Side-chain chemistry at an antibody interface with a DUF2087 domain

The surface covered by the binder consists mainly of a short helix, the loops on either side of it and the beginning of the next helix. It belongs to a DUF2087 domain-containing protein from Alphaproteobacteria, and the binder is an antibody Fv. Every structure and binding effect described here is a computational prediction, with no measurement behind it.

The target, which may be one domain of a longer protein, has the sequence: MLGMQDKTIDNALLALRKQIIRAGGKGLNHVEVLLRQRGVDMPRVMPPKRQDAAKRGHMRLLVLEALIDGPKPLTGIAEYVSARRPEIDYSVAYTRCGQCLAKLRNAGRVRREGRMWRNRR

The starting antibody has the sequence: VH: EVQLLESGGGLVQPGGSLRLSCAASGFTSDILLMGWVRQAPGKGLEWVSSIWRDSGITYYADSVKGRFTISRDNSKNTLYLQMNSLRAEDTAVYYCAKISVQGGKRAFDYWGQGTLVTVSS VL: DIQMTQSPSSLSASVGDRVTITCRASQYISSKLNWYQQKPGKAPKLLIYSASSLQSGVPSRFSGSGSGTDFTLTISSLQPEDFATYYCQQGYTNYFTFGQGTKVEIK

Predicted complex (target, then binder):
Amino acid sequence: MLGMQDKTIDNALLALRKQIIRAGGKGLNHVEVLLRQRGVDMPRVMPPKRQDAAKRGHMRLLVLEALIDGPKPLTGIAEYVSARRPEIDYSVAYTRCGQCLAKLRNAGRVRREGRMWRNRR
Amino acid sequence: EVQLLESGGGLVQPGGSLRLSCAASGFTSDILLMGWVRQAPGKGLEWVSSIWRDSGITYYADSVKGRFTISRDNSKNTLYLQMNSLRAEDTAVYYCAKISVQGGKRAFDYWGQGTLVTVSS
Amino acid sequence: DIQMTQSPSSLSASVGDRVTITCRASQYISSKLNWYQQKPGKAPKLLIYSASSLQSGVPSRFSGSGSGTDFTLTISSLQPEDFATYYCQQGYTNYFTFGQGTKVEIK
Repeated sequence: MLGMQDKTIDNALLALRKQIIRAGGKGLNHVEVLLRQRGVDMPRVMPPKRQDAAKRGHMRLLVLEALIDGPKPLTGIAEYVSARRPEIDYSVAYTRCGQCLAKLRNAGRVRREGRMWRNRR
Repeated sequence: EVQLLESGGGLVQPGGSLRLSCAASGFTSDILLMGWVRQAPGKGLEWVSSIWRDSGITYYADSVKGRFTISRDNSKNTLYLQMNSLRAEDTAVYYCAKISVQGGKRAFDYWGQGTLVTVSS
Repeated sequence: DIQMTQSPSSLSASVGDRVTITCRASQYISSKLNWYQQKPGKAPKLLIYSASSLQSGVPSRFSGSGSGTDFTLTISSLQPEDFATYYCQQGYTNYFTFGQGTKVEIK
């Protein structure tokens, strides 16, 4: 009933739609117009898996990066992390930055003066 | 009672400047992210600019970048928008807003009443 | 920038009707989608955050759903005070964007 070329075309359009949705590319509207004109159902696209960018190793790098242009309070370091990685909630950034700074201080990489943290190096 | 109170709107000629202020009061905790949203007469909402509390990181919509400068004075709980090189298309009601960045929101959860800026010859 | 497209642009409805408004993002935004209500001469009011979570003080007849790129605001039984303009807004990036709005009018 359905030709192999029609099914191949529809599957290619659905694959392109999925790719654009997951990667954030251009042309989603055009692809969906074509699918609608062809009478193809457009399923919900599941989001891609995301690595947790707040892993402790990555957190150390982000915290040190935040201090490159000068000292900051913990709140400012957490803002930098949340701004650099919008997927990391501020409350998570705050807790993880605090834990990270304590470890960096114990290792001699940062120091604290009052509320301000600074890179020793 | 939580309040955001804008001031500084008015009539200005093209090429002119205005400075908007927004006084925040009644908040029980520090406001982490604040911003400006504008609405031209009969039109929709347009985000203009945002500023973080402690890091000083700022963001601007392309339509205002290079002409507008957002700033804040945390000791006065006051947000500012310096608007230079004003154009007719900048005519709008300007809202001050708190932007929640906790609990997964990233939403404009408190708004001022707005202040009208009219740019006409 | 992430474009947010609302449908319909306007609608007419009667008190008691079920109203559905859709919002589509030009790219993946997870569940970082918020809904606002605005009445003439007033500031917008946050209704729904994170696609489906009801803001404090908002009546339970409002609900939101969706994830990824396609989102829906539903008013289960329209009340006289619900005639307003509704906006979606993505919070996925630091460059926030709003939909163009959907005006809900009395039929």

Numbering is sequential along each chain and follows no antibody convention. Antibody residues are labelled heavy-chain or light-chain, and all others belong to the target. Each variant is compared with its parent, the best design up to that point.

In the starting model, the second heavy-chain complementarity-determining loop (CDR-H2) lies along the target from Pro73 to Ala83. CDR-H3 follows Asp89, Tyr90 and Ser91, while CDR-L3 reaches Ala83 and Pro86. CDR-L1 and the nearby framework also meet residues closer to the target's N-terminus, including Ile21 and Glu32.

Binding after heavy-chain Trp52→His is predicted to be greatly reduced. In the parent, this CDR-H2 tryptophan rests against the target's Glu79, Ser82 and Ala83, whereas the variant yields no reliable model of the complex. Histidine is smaller and more polar, and probably cannot cover the same expanse of helix.

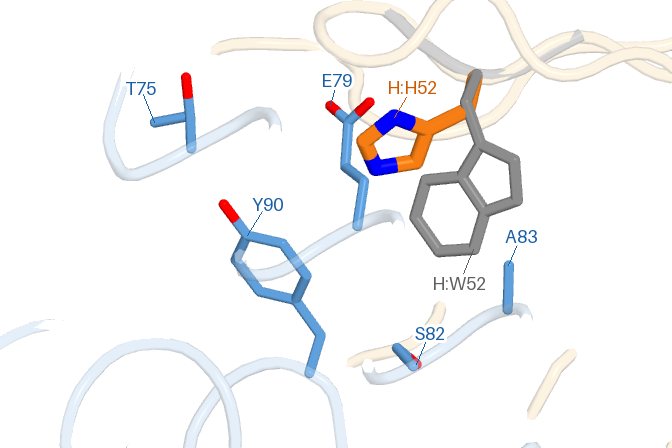
Heavy-chain Trp52→His near the target's Glu79, Ser82 and Ala83, with the variant overlaid on the parent's pose; in the close-ups the old side chain is gray, the new one orange and target residues blue. Each close-up shows one of several predicted models, with close polar atoms joined by dashes; a bond that most other predictions lack is treated as absent in the text.

In terms of predicted binding, the heavy-chain Asp54→Tyr variant is impaired. The aspartate, also in CDR-H2, lies against Pro73 and Thr75, and hydrogen-bonds to Thr75 through its side chain and to Glu79 through its backbone. It also places a negative charge near that of Glu79. Tyrosine removes the charge, but the variant cannot be placed with confidence, perhaps because the ring is too large for the site.

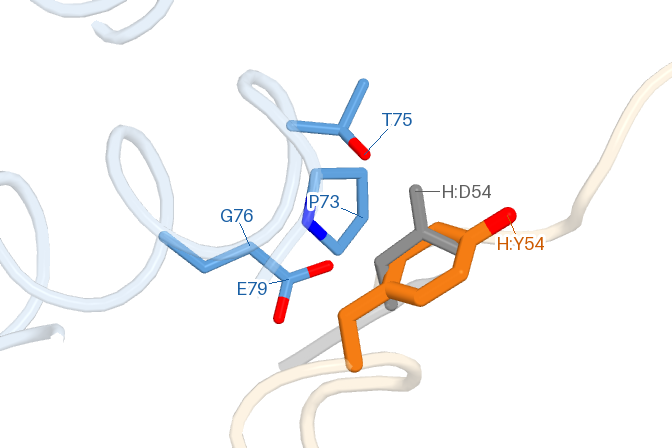
Heavy-chain Asp54→Tyr beside the target's Pro73, Thr75, Gly76 and Glu79.

When heavy-chain Asp54→Leu is modelled, the complex is strongly destabilized. Again no dependable pose emerges. Leucine is much closer to aspartate in size, but its side chain cannot form the hydrogen bond to Thr75, which suggests that polarity matters here as well as bulk.

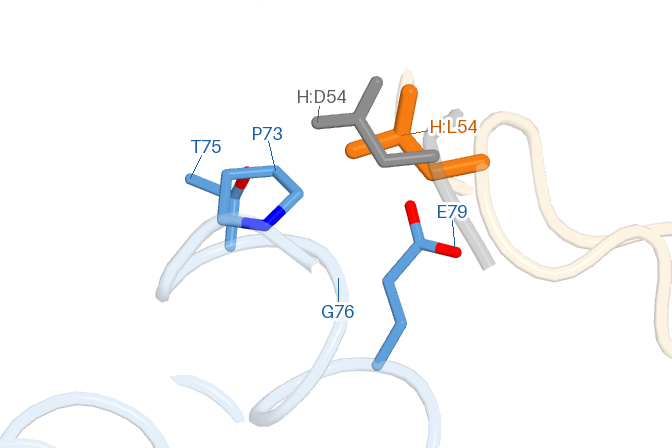
Heavy-chain Asp54→Leu with the target's Pro73, Thr75, Gly76 and Glu79.

Heavy-chain Gln102→Leu reduces predicted binding. The CDR-H3 glutamine both leans on Tyr90 and hydrogen-bonds to Ser91, and leucine retains only the first contact. The backbone hydrogen bond between heavy-chain Val101 and Tyr90 also disappears. The polar tip of glutamine may therefore help to hold this loop against the target.

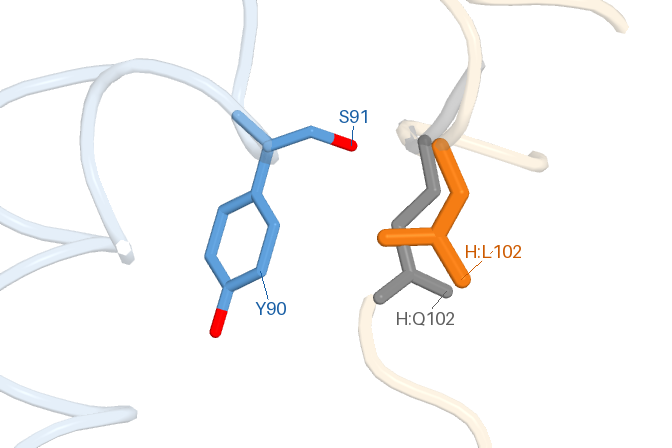
Heavy-chain Gln102→Leu near the target's Tyr90 and Ser91, with the parent overlaid on the variant's pose.

The light-chain Asn94→Asp variant is expected to bind less well than its parent. This CDR-L3 asparagine hydrogen-bonds to the backbone of Ala83 and sits against Pro86, while aspartate only grazes Ser82, Ala83 and Pro86. The two side chains have nearly the same shape, so the likely cause is loss of the amide, which can donate a hydrogen bond to a backbone carbonyl as a carboxylate cannot.

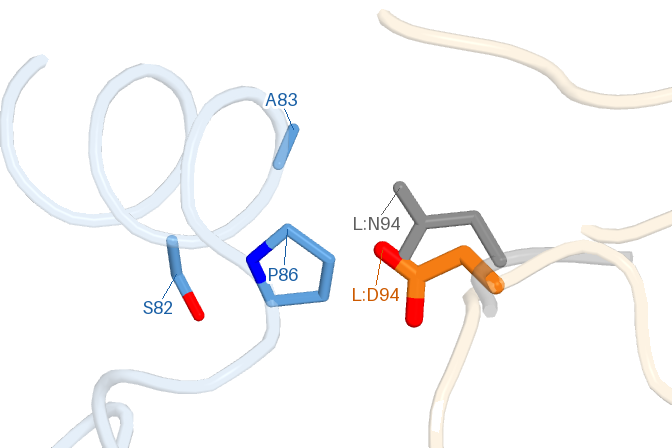
Light-chain Asn94→Asp beside the target's Ser82, Ala83 and Pro86.

Modelling heavy-chain Gly103→Ala together with light-chain Asn94→Ser destabilizes the complex. The CDR-H3 glycine's backbone hydrogen bond to Asp89 and the asparagine's bond to Ala83 both give way to marginal contacts. Heavy-chain Val101 loses its backbone bond to Tyr90, and heavy-chain Gln102 loses its hold on Tyr90 and Ser91. New contacts, from heavy-chain Ser55 to Gly76 and from heavy-chain Arg106 to Ser82, apparently do not compensate. The added methyl group may distort CDR-H3, but this variant cannot separate the two substitutions.

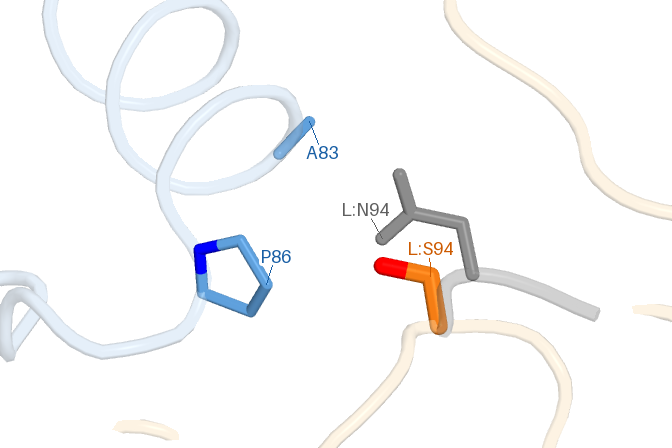
Light-chain Asn94→Ser, one of the two substitutions, with the target's Ala83 and Pro86.

Predicted binding improves after heavy-chain Asp30→Asn and light-chain Tyr95→Ile. The first removes a negative charge from CDR-H1, and the second replaces an aromatic ring in CDR-L3 with a branched aliphatic group. Neither position makes a persistent contact with the target before or after, so the contacts do not explain the gain, and neither substitution can be credited alone. Both are carried into the new parent.

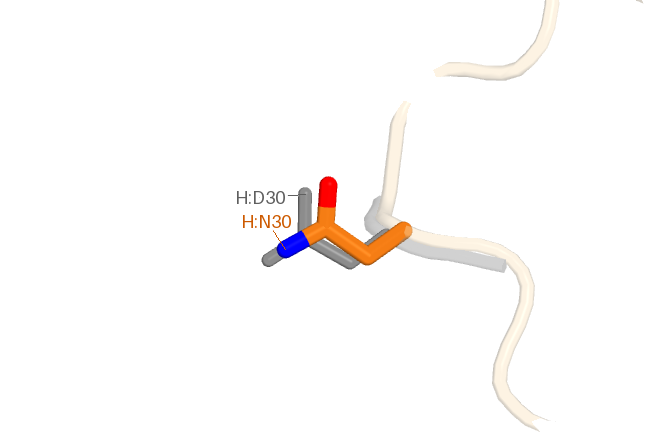
Heavy-chain Asp30→Asn, with no target residue close enough to be drawn.

With light-chain Asn94→Ser alone, the variant is impaired in its computed binding. The parent's asparagine still bonds to the Ala83 backbone, whereas serine merely brushes Ala83 and Pro86. Serine can donate a hydrogen bond but is presumably too short to do so here. Taken with the aspartate result, this suggests a need for both a donor and sufficient reach.

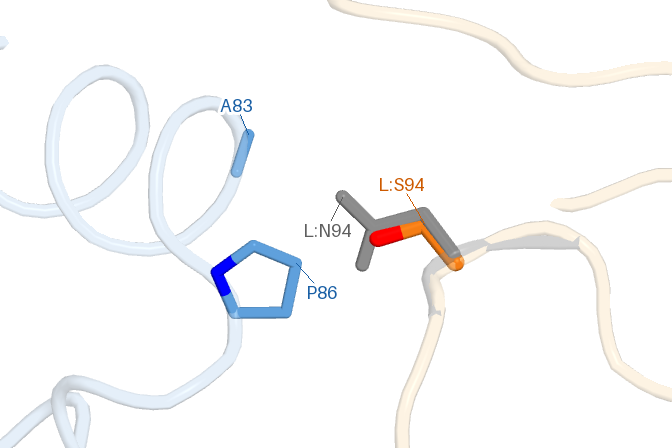
Light-chain Asn94→Ser near the target's Ala83 and Pro86, with the parent overlaid on the variant's pose.

When light-chain Thr93→Gly is modelled, the complex is stabilized. The CDR-L3 threonine has no lasting contact with the target, and glycine makes only a faint one with Pro86, which hardly accounts for the result. Glycine's greater backbone freedom may let the loop settle more comfortably. This variant becomes the parent.

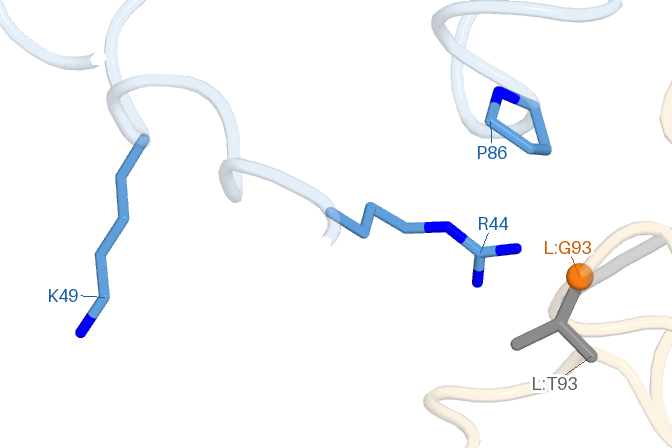
Light-chain Thr93→Gly with the target's Arg44, Lys49 and Pro86.

Binding after heavy-chain Asp54→Ala is predicted to fall sharply. Alanine preserves the backbone bond to Glu79 and lies against Thr75, but gives up the hydrogen bond to Thr75 and the contact with Pro73. The backbone bond from heavy-chain Val101 to Tyr90 is lost too. Since crowding is unlikely with so small a residue, a side-chain hydrogen bond here seems to be worth more than relief from repulsion by Glu79.

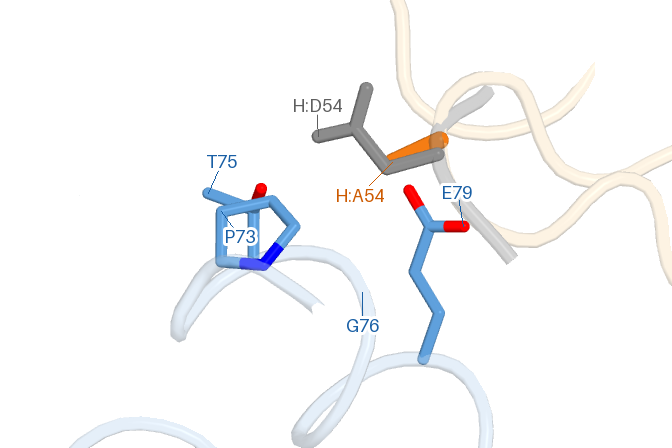
Heavy-chain Asp54→Ala beside the target's Pro73, Thr75, Gly76 and Glu79.

The variant combining heavy-chain Leu32→Arg and Arg53→Trp is essentially unchanged in predicted binding. In CDR-H1, the leucine contacts only Tyr90; arginine keeps that contact and adds a hydrogen bond to Thr75 and a salt bridge to Glu79. Heavy-chain position 53, in CDR-H2, only skims Glu79 with either side chain. Heavy-chain Ser55 gains contact with Gly76 and heavy-chain Arg106 with Ser82 and Pro86, while heavy-chain Val101 loses its backbone bond to Tyr90. Gains and losses may cancel, or the cost of removing water from the charged groups may offset the salt bridge. The parent is retained.

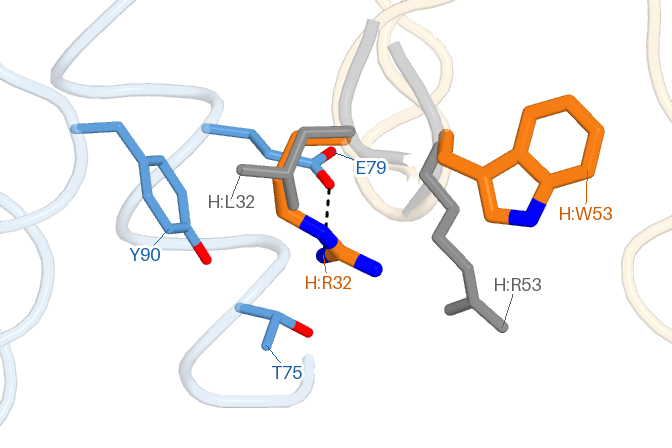
Heavy-chain Leu32→Arg and Arg53→Trp with the target's Thr75, Glu79 and Tyr90.

When heavy-chain Asp54→Pro and Val101→Thr are modelled together, the complex is severely destabilized. No trustworthy pose is obtained. Proline lacks both a polar side chain for Thr75 and a backbone NH for Glu79, and threonine puts a hydroxyl where the CDR-H3 valine offers a nonpolar surface to Tyr90. Either change could contribute.

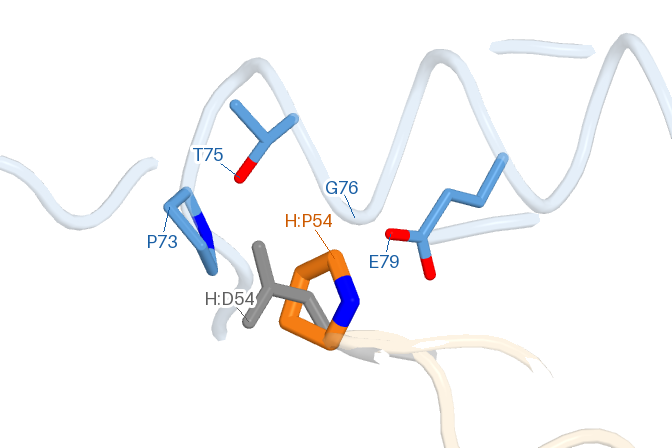
Heavy-chain Asp54→Pro near the target's Pro73, Thr75, Gly76 and Glu79, with the variant overlaid on the parent's pose.

Predicted binding after heavy-chain Asp54→Thr and light-chain Asn94→Gln stays about the same. Threonine keeps the Pro73 contact and the backbone bond to Glu79, adds contact with Gly76, and exchanges the hydrogen bond to Thr75 for one to Glu79, without the charge repulsion. Glutamine bonds to the backbone of Arg84 in place of Ala83 and rests on Pro86, while heavy-chain Tyr59 picks up a bond to the Ala83 backbone. Both positions may tolerate a new residue that still makes a side-chain hydrogen bond, although opposing effects cannot be excluded. Neither substitution is carried forward.

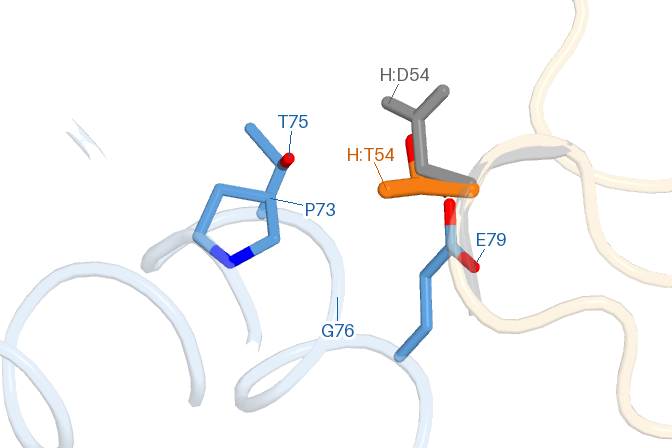
Heavy-chain Asp54→Thr near the target's Pro73, Thr75, Gly76 and Glu79, with the parent overlaid on the variant's pose.

The variant with heavy-chain Leu32→Phe and Ser55→Leu is greatly impaired in predicted binding. Its position on the target is uncertain. In the parent, the CDR-H2 serine hydrogen-bonds to Glu79 through both backbone and side chain. Leucine would remove the hydroxyl and add bulk beside the helix, and phenylalanine might crowd the Tyr90 contact, but their effects cannot be told apart.

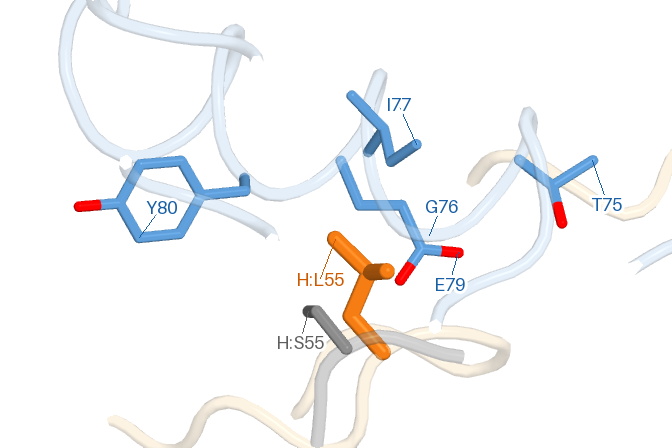
Heavy-chain Ser55→Leu near the target's Gly76, Glu79 and Tyr80, with the variant overlaid on the parent's pose.

Modelling heavy-chain Tyr59→Phe stabilizes the complex. The tyrosine, at the end of CDR-H2, scarcely reaches Ala83, whereas phenylalanine packs against it. Removing the hydroxyl probably allows the ring to sit closer to the alanine's methyl group without burying a polar atom. The substitution is kept.

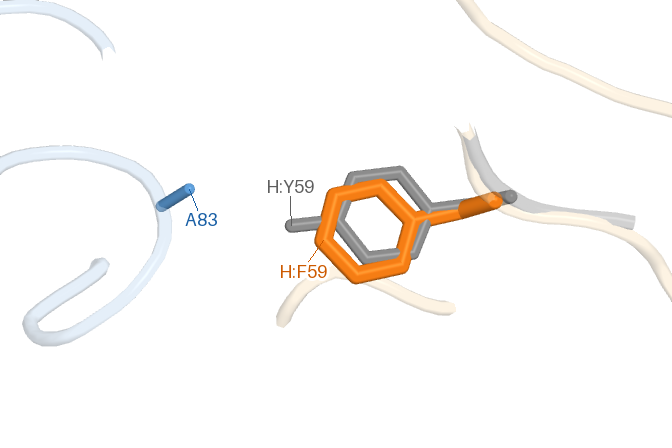
Heavy-chain Tyr59→Phe beside the target's Ala83.

This variant is the best design overall, with a confidently modelled interface and far better predicted binding than the starting antibody. It carries heavy-chain Asp30→Asn and Tyr59→Phe, and light-chain Thr93→Gly and Tyr95→Ile. The starting contacts from CDR-L1 and the light-chain framework are absent from its model.

Its sequence is: VH: EVQLLESGGGLVQPGGSLRLSCAASGFTSNILLMGWVRQAPGKGLEWVSSIWRDSGITFYADSVKGRFTISRDNSKNTLYLQMNSLRAEDTAVYYCAKISVQGGKRAFDYWGQGTLVTVSS VL: DIQMTQSPSSLSASVGDRVTITCRASQYISSKLNWYQQKPGKAPKLLIYSASSLQSGVPSRFSGSGSGTDFTLTISSLQPEDFATYYCQQGYGNIFTFGQGTKVEIK

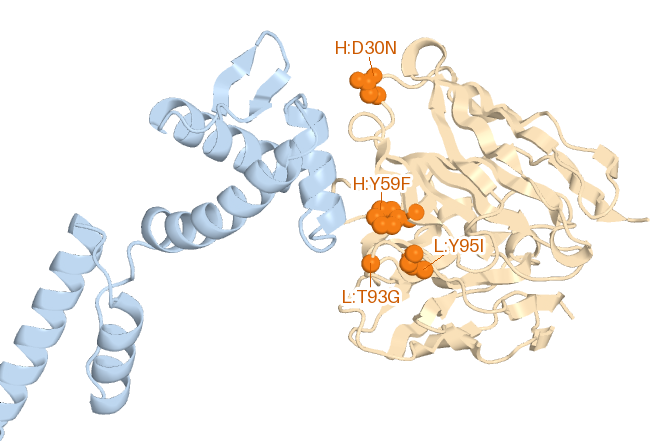
The final complex, with the target in pale blue, the antibody in pale orange and the side chains that differ from the start as orange spheres.

The predictions favor an interface carried by CDR-H2 on the helix around Glu79 and by CDR-H3 on Asp89 to Ser91. Against the helix, they favor tryptophan at heavy-chain 52 and nonpolar packing on Ala83 from heavy-chain Ile57 and Phe59. Heavy-chain 54 appears to need a small hydrogen-bonding side chain facing Thr75 or Glu79, and the best design keeps serine at heavy-chain 55 as a further partner for Glu79. Tyr90 is covered by heavy-chain Trp52, Leu32, Val101 and Gln102, with the glutamine also bonding to Ser91 and the backbones of heavy-chain Gly103 and Gly104 meeting Asp89. At light-chain 94, the models prefer an amide that reaches the target's backbone, with glycine preceding it. They disfavor histidine at heavy-chain 52, bulky or nonpolar residues at heavy-chain 54, leucine at heavy-chain 102, and aspartate or serine at light-chain 94.